# Reading the interface of a minibinder for a universal stress protein

The target was a nucleotide-binding universal stress protein of the UspA family, from Micromonosporaceae: MTVVAAWTRGPEGWAALLRAAQEATLRGAGLAVLGEVPVEVLARLVAEAGGVPVTTETVSEGDGRDLASRVIDASYEDEVDLVVVGMRRRSPLGKMLAGDLAQRILLDAHCSVLAVKPPAGATPS

The starting binder had 63 residues: MKRKFLLDIELETDENGESTMRIEYYEIDDGGNLHPANMFDMPPEVREIFKKIIRALLAILEE

Structure prediction before any mutation:
Amino acid sequence: MTVVAAWTRGPEGWAALLRAAQEATLRGAGLAVLGEVPVEVLARLVAEAGGVPVTTETVSEGDGRDLASRVIDASYEDEVDLVVVGMRRRSPLGKMLAGDLAQRILLDAHCSVLAVKPPAGATPS
Amino acid sequence: MKRKFLLDIELETDENGESTMRIEYYEIDDGGNLHPANMFDMPPEVREIFKKIIRALLAILEE
């Protein structure tokens, strides 16, 4: 069984990866990370994942696909039973647009989706 | 034949202020048992209602 995490740059992206590793541990599952994960982020995730098998898949920019579409496609795979995605925290100025990635995944994924909102003032790492 | 669906929304906050929202879909059989469901298993009218609920929830959470 596999937990899929969508990587985005920022504190919400890291929160999603860390929570996905925790979910994978609880399920006895592997973790697949989709997106262009910086090598330093991947190294940190592996160090903190507690022995969960971690794989990555980079989204090909040359074919016009985007990350949301790739994550939704992955949710159709039989071994994928959870998708984890980050949600941005609303700004103090009052208005924040929904992240297109999280909204698309929540509406169109074929499996359970876990959206993660980091604590106020969370650091990117 | 009547088909019944459940949209399960689970909200959690931990001691560090991190919060999560888990979305799961189920179909309820004649015995009341829950079976995992997905968007393709739902009639279009049920799917559209669930999408509206999720969009509204996202708008609330982004405040």

The binder's second strand paired with the target strand running from Val113 to Lys117, while its helix lay against target Met87, Gln103, Leu106 and Leu107. Every structure and binding effect here was computed, not measured. Each variant was compared with the parent sequence, the best design up to that point.

## 1. Arg22 to Leu, Ile23 to Val

Binder Arg22 touched target Leu114 and formed a salt bridge with target Glu23, but sat near target Arg19 and Arg27. Binder Ile23 touched target Leu106 and paired with the Val113 backbone.

The computed result was tighter binding, and both changes were kept. Leu22 and Val23 preserved the packing and pairing, so relief of charge repulsion may have outweighed the lost salt bridge.

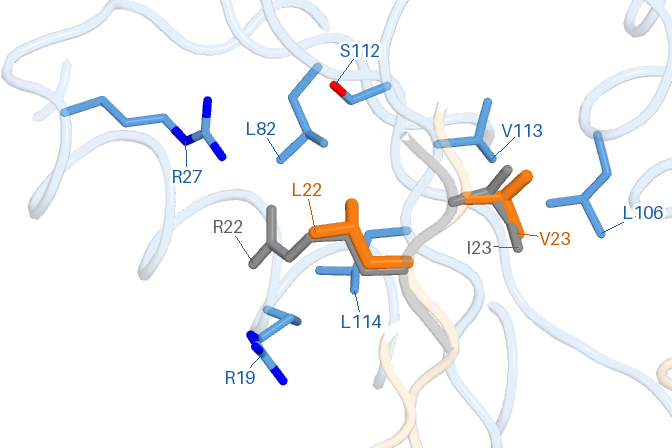
Arg22 to Leu and Ile23 to Val, with old side chains gray, new ones orange, and target residues including Arg19, Arg27, Leu106 and Leu114 blue. Here and below, any dashes link polar atoms that lie close in one sampled model; the discussion ignores those that don't recur across predictions.

## 2. Met39 to Leu, Glu62 to Gln

Binder loop residue Met39 rested on target Leu107, and helix residue Glu62 on target Arg88.

Predicted binding was higher, and this became the parent sequence. Leu39 retained its contact, while Gln62 hydrogen-bonded to the target backbone at Arg88 and Arg90. Either change could have been responsible.

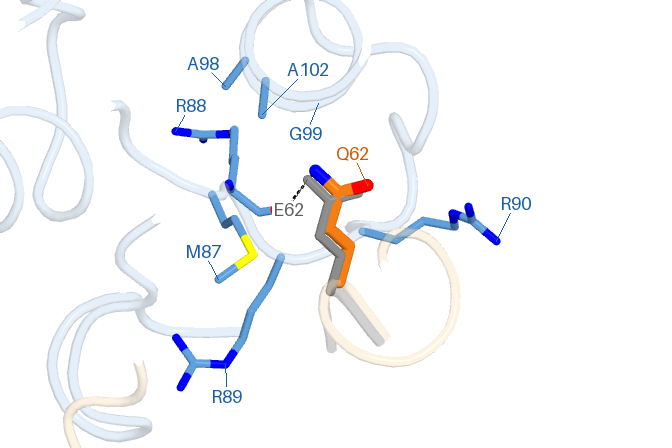
Glu62 to Gln, beside target Arg88 and Arg90.

## 3. Glu18 to Lys, Leu58 to Met

Binder Glu18 touched target Val116 and Pro119; helix residue Leu58 sat among target Met87, Ala102, Gln103 and Leu106.

The predicted verdict was detrimental, and both were dropped. Met58 kept the same neighbors, but Lys18 lost Val116. A positive charge may also have been unwelcome near target Arg19.

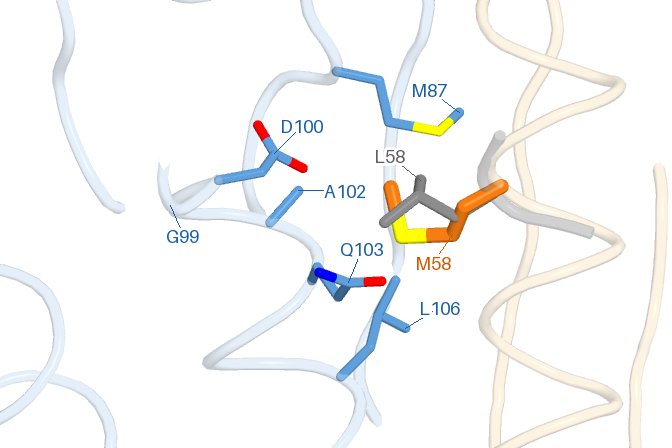
Leu58 to Met, among target Met87, Ala102, Gln103 and Leu106.

## 4. Arg55 to Trp, Gln62 to Phe

On the binder helix, Arg55 lay against target Gln103 and Leu107, and Gln62 bonded to the backbone of target Arg88 and Arg90.

The modelled binder gripped far less firmly and was discarded. Both rings reached target Met96, but Trp55 left Leu107 and Phe62 lost the hydrogen bonds, apparently a poor trade.

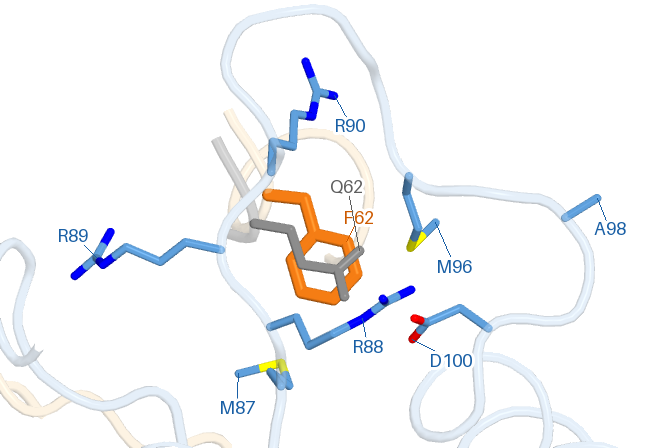
Gln62 to Phe, near target Met87, Arg90 and Met96.

## 5. Phe40 to Lys, Gln62 to Glu

Binder loop residue Phe40 touched target Asp108, while Gln62 held the target's Arg88 loop.

Computed binding was essentially unaltered, so the parent sequence stayed. Lys40 only grazed target Tyr76. Glu62 kept the Arg88 bond, though not the Arg90 one, suggesting that either polar side chain could serve.

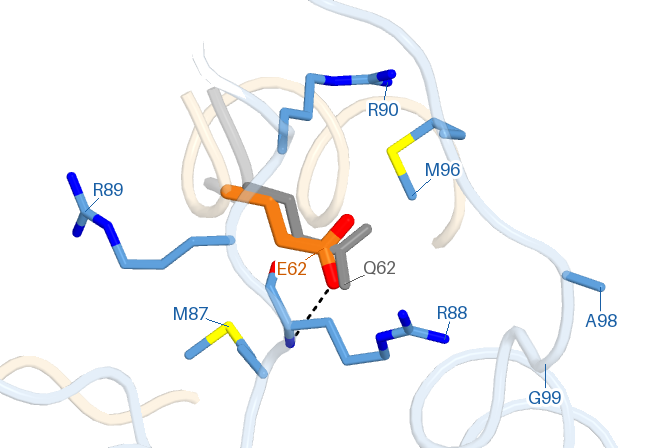
Gln62 to Glu, beside target Arg88 and Arg90.

## 6. Met21 to Arg, Gln62 to Ala

Binder Met21 leaned on target Leu106 and paired with the Ala115 backbone. Gln62 again started with its loop hydrogen bonds.

Predicted binding was far lower, and the variant was rejected. The model could not place the binder reliably. Burying a charge against Leu106 was a plausible cause, though shortening Gln62 may have contributed.

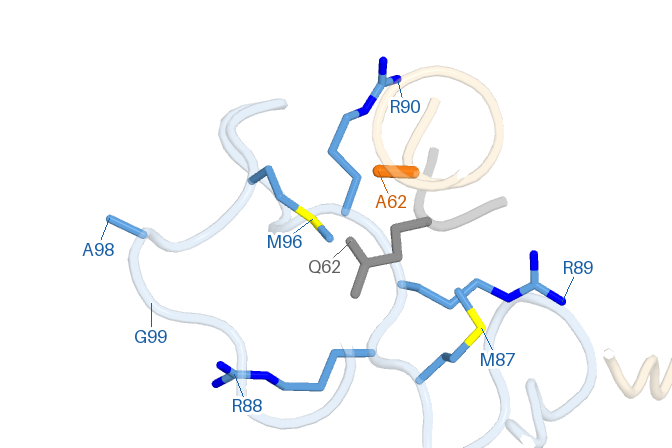
Gln62 to Ala, with target Arg88 and Arg90.

## 7. Leu58 to Val, Ala59 to Gln

Binder Leu58 nestled between target Met87 and the helix bearing Leu106; Ala59 just brushed target Arg90.

The modelled effect was inconsequential, and neither was kept. Val58 reached only target Gln103, and Gln59 found no stable partner. Binder Gln62 now touched Met87, perhaps compensating.

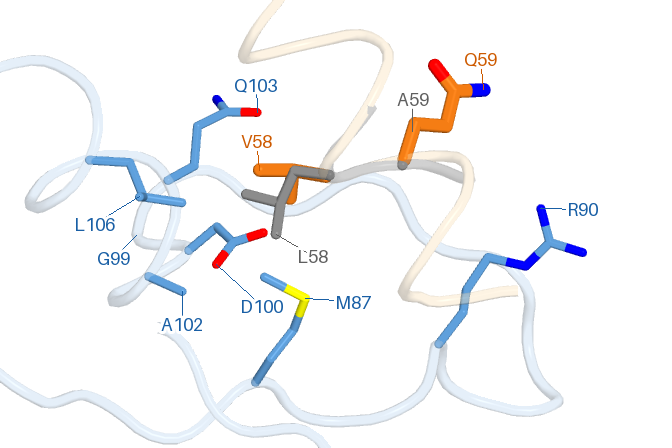
Leu58 to Val and Ala59 to Gln, near target Met87, Arg90, Gln103 and Leu106.

## 8. Glu12 to Asp, Leu58 to Ala

Glu12, on the binder's first strand, formed a salt bridge with target Arg19. Leu58 touched target Met87, Ala102, Gln103 and Leu106.

This binder was predicted to grip about as firmly, leaving the parent sequence in place. Asp12 lost the bridge and Ala58 retained only Gln103, so neither the bridge nor leucine's bulk seemed essential.

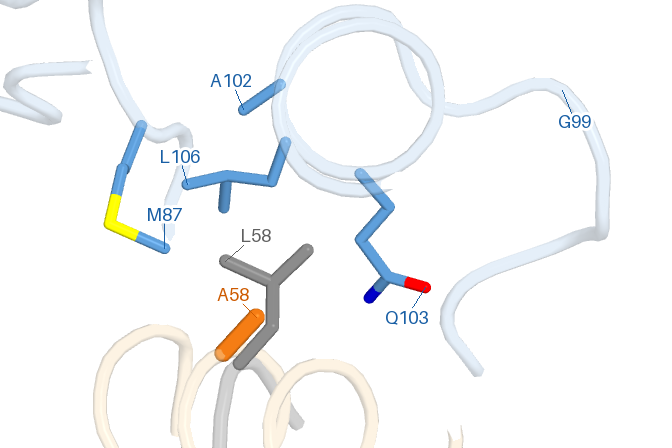
Leu58 to Ala, facing target Met87, Gln103 and Leu106.

## 9. Asn16 to Asp, Phe40 to Glu

In the binder's loops, Asn16 skimmed target Pro119 and Phe40 met target Asp108.

The calculation gave much the same binding, and neither was adopted. Asp16 remained marginal, while Glu40 hydrogen-bonded to target Tyr76. Position 40 had now tolerated both charges, suggesting a peripheral role.

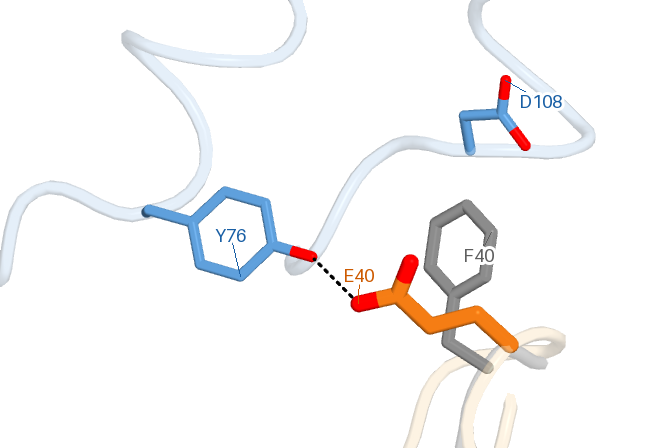
Phe40 to Glu, with target Tyr76 and Asp108.

## 10. Gly17 to Trp, Ser19 to Asp

Binder Gly17 lightly touched target Lys117 through Pro119, and Ser19 paired with the Lys117 backbone.

Expected binding was lower, so both were dropped. Asp19 kept the pairing, Trp17 had no lasting contact, and binder Glu18 shifted from Pro119 to Pro118. Losing glycine's flexibility, or adding aspartate, a poor strand former, may have strained this segment.

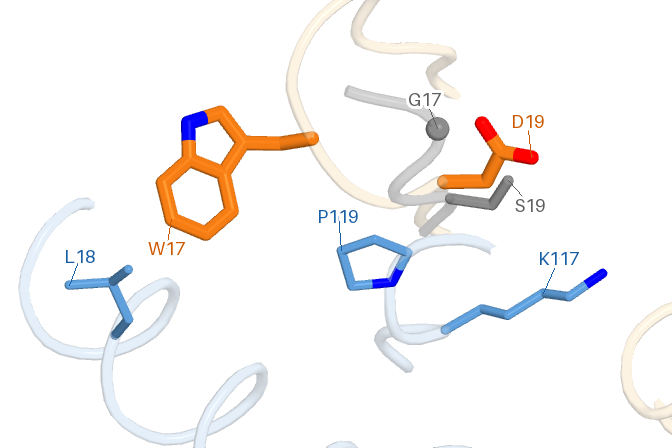
Gly17 to Trp and Ser19 to Asp, near target Lys117 and Pro119.

## 11. Val23 to Ile, Leu61 to Glu

Binder Val23 met target Leu106 and Val113. Helix residue Leu61 covered target Met87, with its backbone bonded to target Lys117.

The prediction was strongly detrimental, and the variant was discarded. Ile23 made the same contacts as valine. Glu61 gained a salt bridge with Lys117 but left Met87, and binder Met21 lost Leu106. Disrupted hydrophobic packing was the likelier explanation.

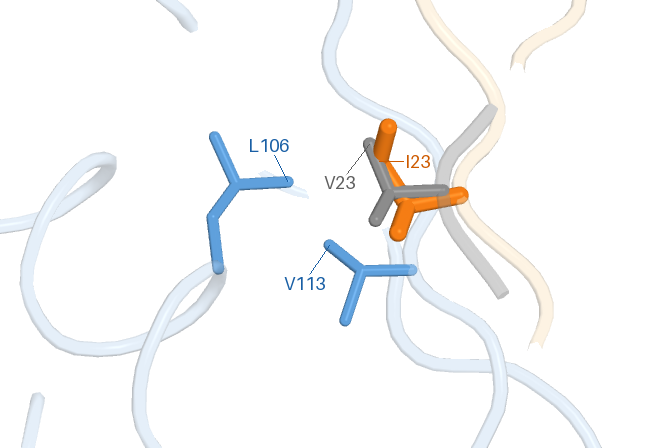
Val23 to Ile, beside target Leu106 and Val113.

## 12. Leu22 to Tyr, Glu24 to His

Along the binder's pairing strand, Leu22 touched target Leu114 and Glu24 hydrogen-bonded to target Ser112.

The resulting binder had a far weaker predicted grip and was rejected. Yet both contacts survived, and Tyr22 added packing with target Leu82 and a hydrogen bond to Arg27. The contacts did not explain the loss.

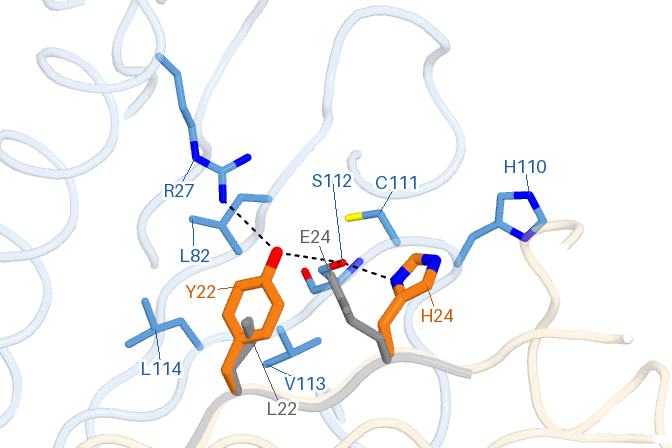
Leu22 to Tyr and Glu24 to His, near target Arg27, Leu82, Ser112 and Leu114.

## 13. Asn33 to Lys, Asn38 to Ala

Asn33, on the binder's third strand, had no regular target partner; loop residue Asn38 touched and hydrogen-bonded to target His110.

Computed binding tightened, and both changes joined the parent sequence. Lys33 stayed clear of the target, while Ala38 touched His110 without the hydrogen bond. These contacts left the gain unexplained.

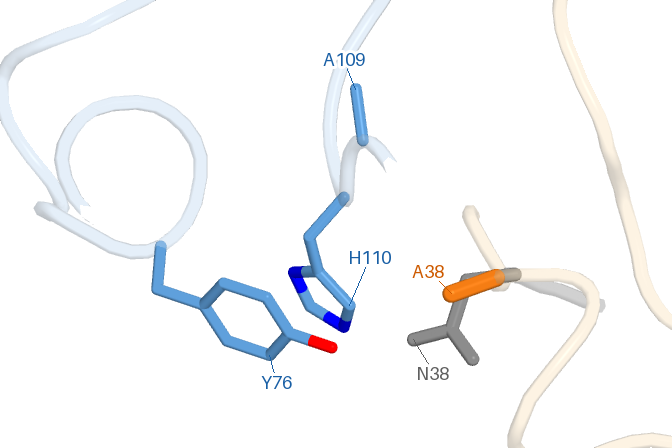
Asn38 to Ala, beside target His110.

## 14. Thr20 to Phe, Lys51 to Val

Binder strand residue Thr20 lay across target Leu114 and Val116, and helix residue Lys51 against target Leu107.

Modelled binding was lower, and neither was kept. Val51 still touched Leu107, but Phe20 exchanged Leu114 for target Arg19, perhaps because the ring was too large for threonine's place.

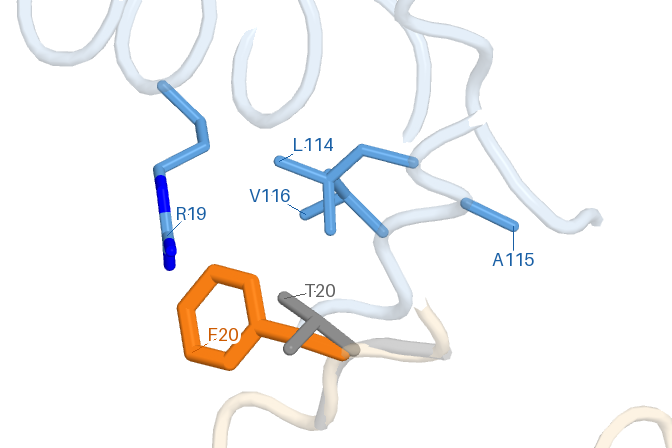
Thr20 to Phe, with target Arg19, Leu114 and Val116.

## 15. Tyr25 to Lys

Tyr25, on the binder's pairing strand, hydrogen-bonded to the backbone of target Leu106.

This lone change was predicted to be beneficial and was carried forward. Lys25 bonded to the backbone of target Leu106, Leu107 and Ala109. It probably capped the target helix, whose exposed end carbonyls suit a positive charge. Elsewhere, binder Glu18 gained a salt bridge with target Arg19.

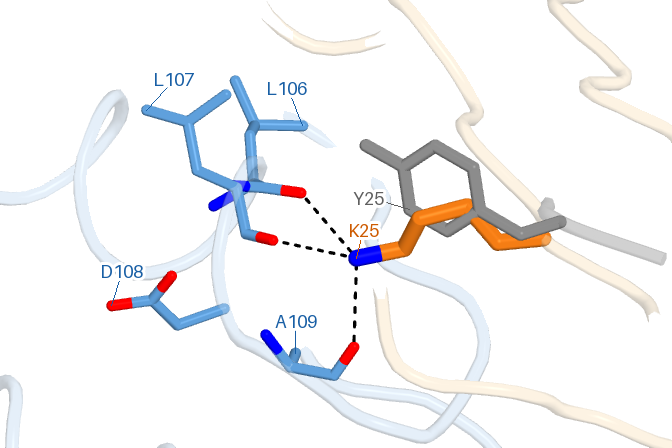
Tyr25 to Lys, at target Leu106, Leu107 and Ala109.

## 16. Leu39 to Ser, Leu61 to Phe

Binder Leu39 rested against target Leu107, and Leu61 against target Met87.

The variant was predicted to grip far less firmly and was dropped. No trustworthy bound arrangement emerged. Serine may have removed useful hydrophobic contact, phenylalanine may have crowded Met87, or both.

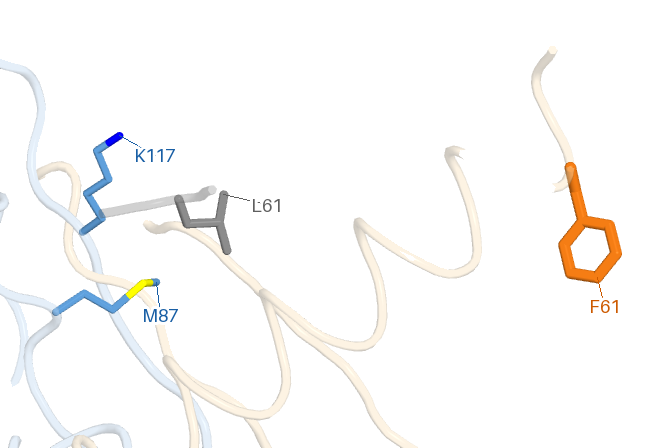
Leu61 to Phe, laid onto the parent sequence's pose, with target Met87 and Lys117.

## What the predictions favored

The best design was variant 15: MKRKFLLDIELETDENGESTMLVEKYEIDDGGKLHPAALFDMPPEVREIFKKIIRALLAILQE

It carried Leu22, Val23, Lys25, Lys33, Ala38, Leu39 and Gln62. Its interface was confidently modelled, and its predicted binding far exceeded that of the starting binder.

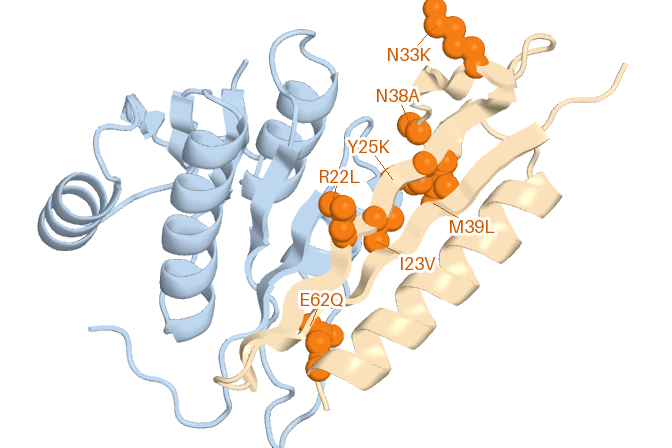
The final complex, with the target pale blue, the binder pale orange, and side chains differing from the start as orange spheres.

The predictions favored a binder strand pairing through positions 19, 21 and 23 with target Lys117, Ala115 and Val113. Its preferred side chains were a compact Thr20 and an uncharged Leu22 over target Leu114, with hydrophobic Met21 and Val23 against target Leu106. Lys25, at the end of the target helix, was the only change shown to help on its own.

Around that strand, the models favored aliphatic residues at binder position 39, against target Leu107, and position 61, against target Met87, plus Gln or Glu at 62 to hydrogen-bond with the Arg88 backbone. Position 40 accepted either charge, and position 58 accepted smaller side chains.

The predictions argued against charges at binder positions 21 and 61, positive charge near target Arg19, and large rings at binder positions 17, 20, 22, 55, 61 and 62. Each of those warnings came from paired changes, so the blame on any one residue remained an inference.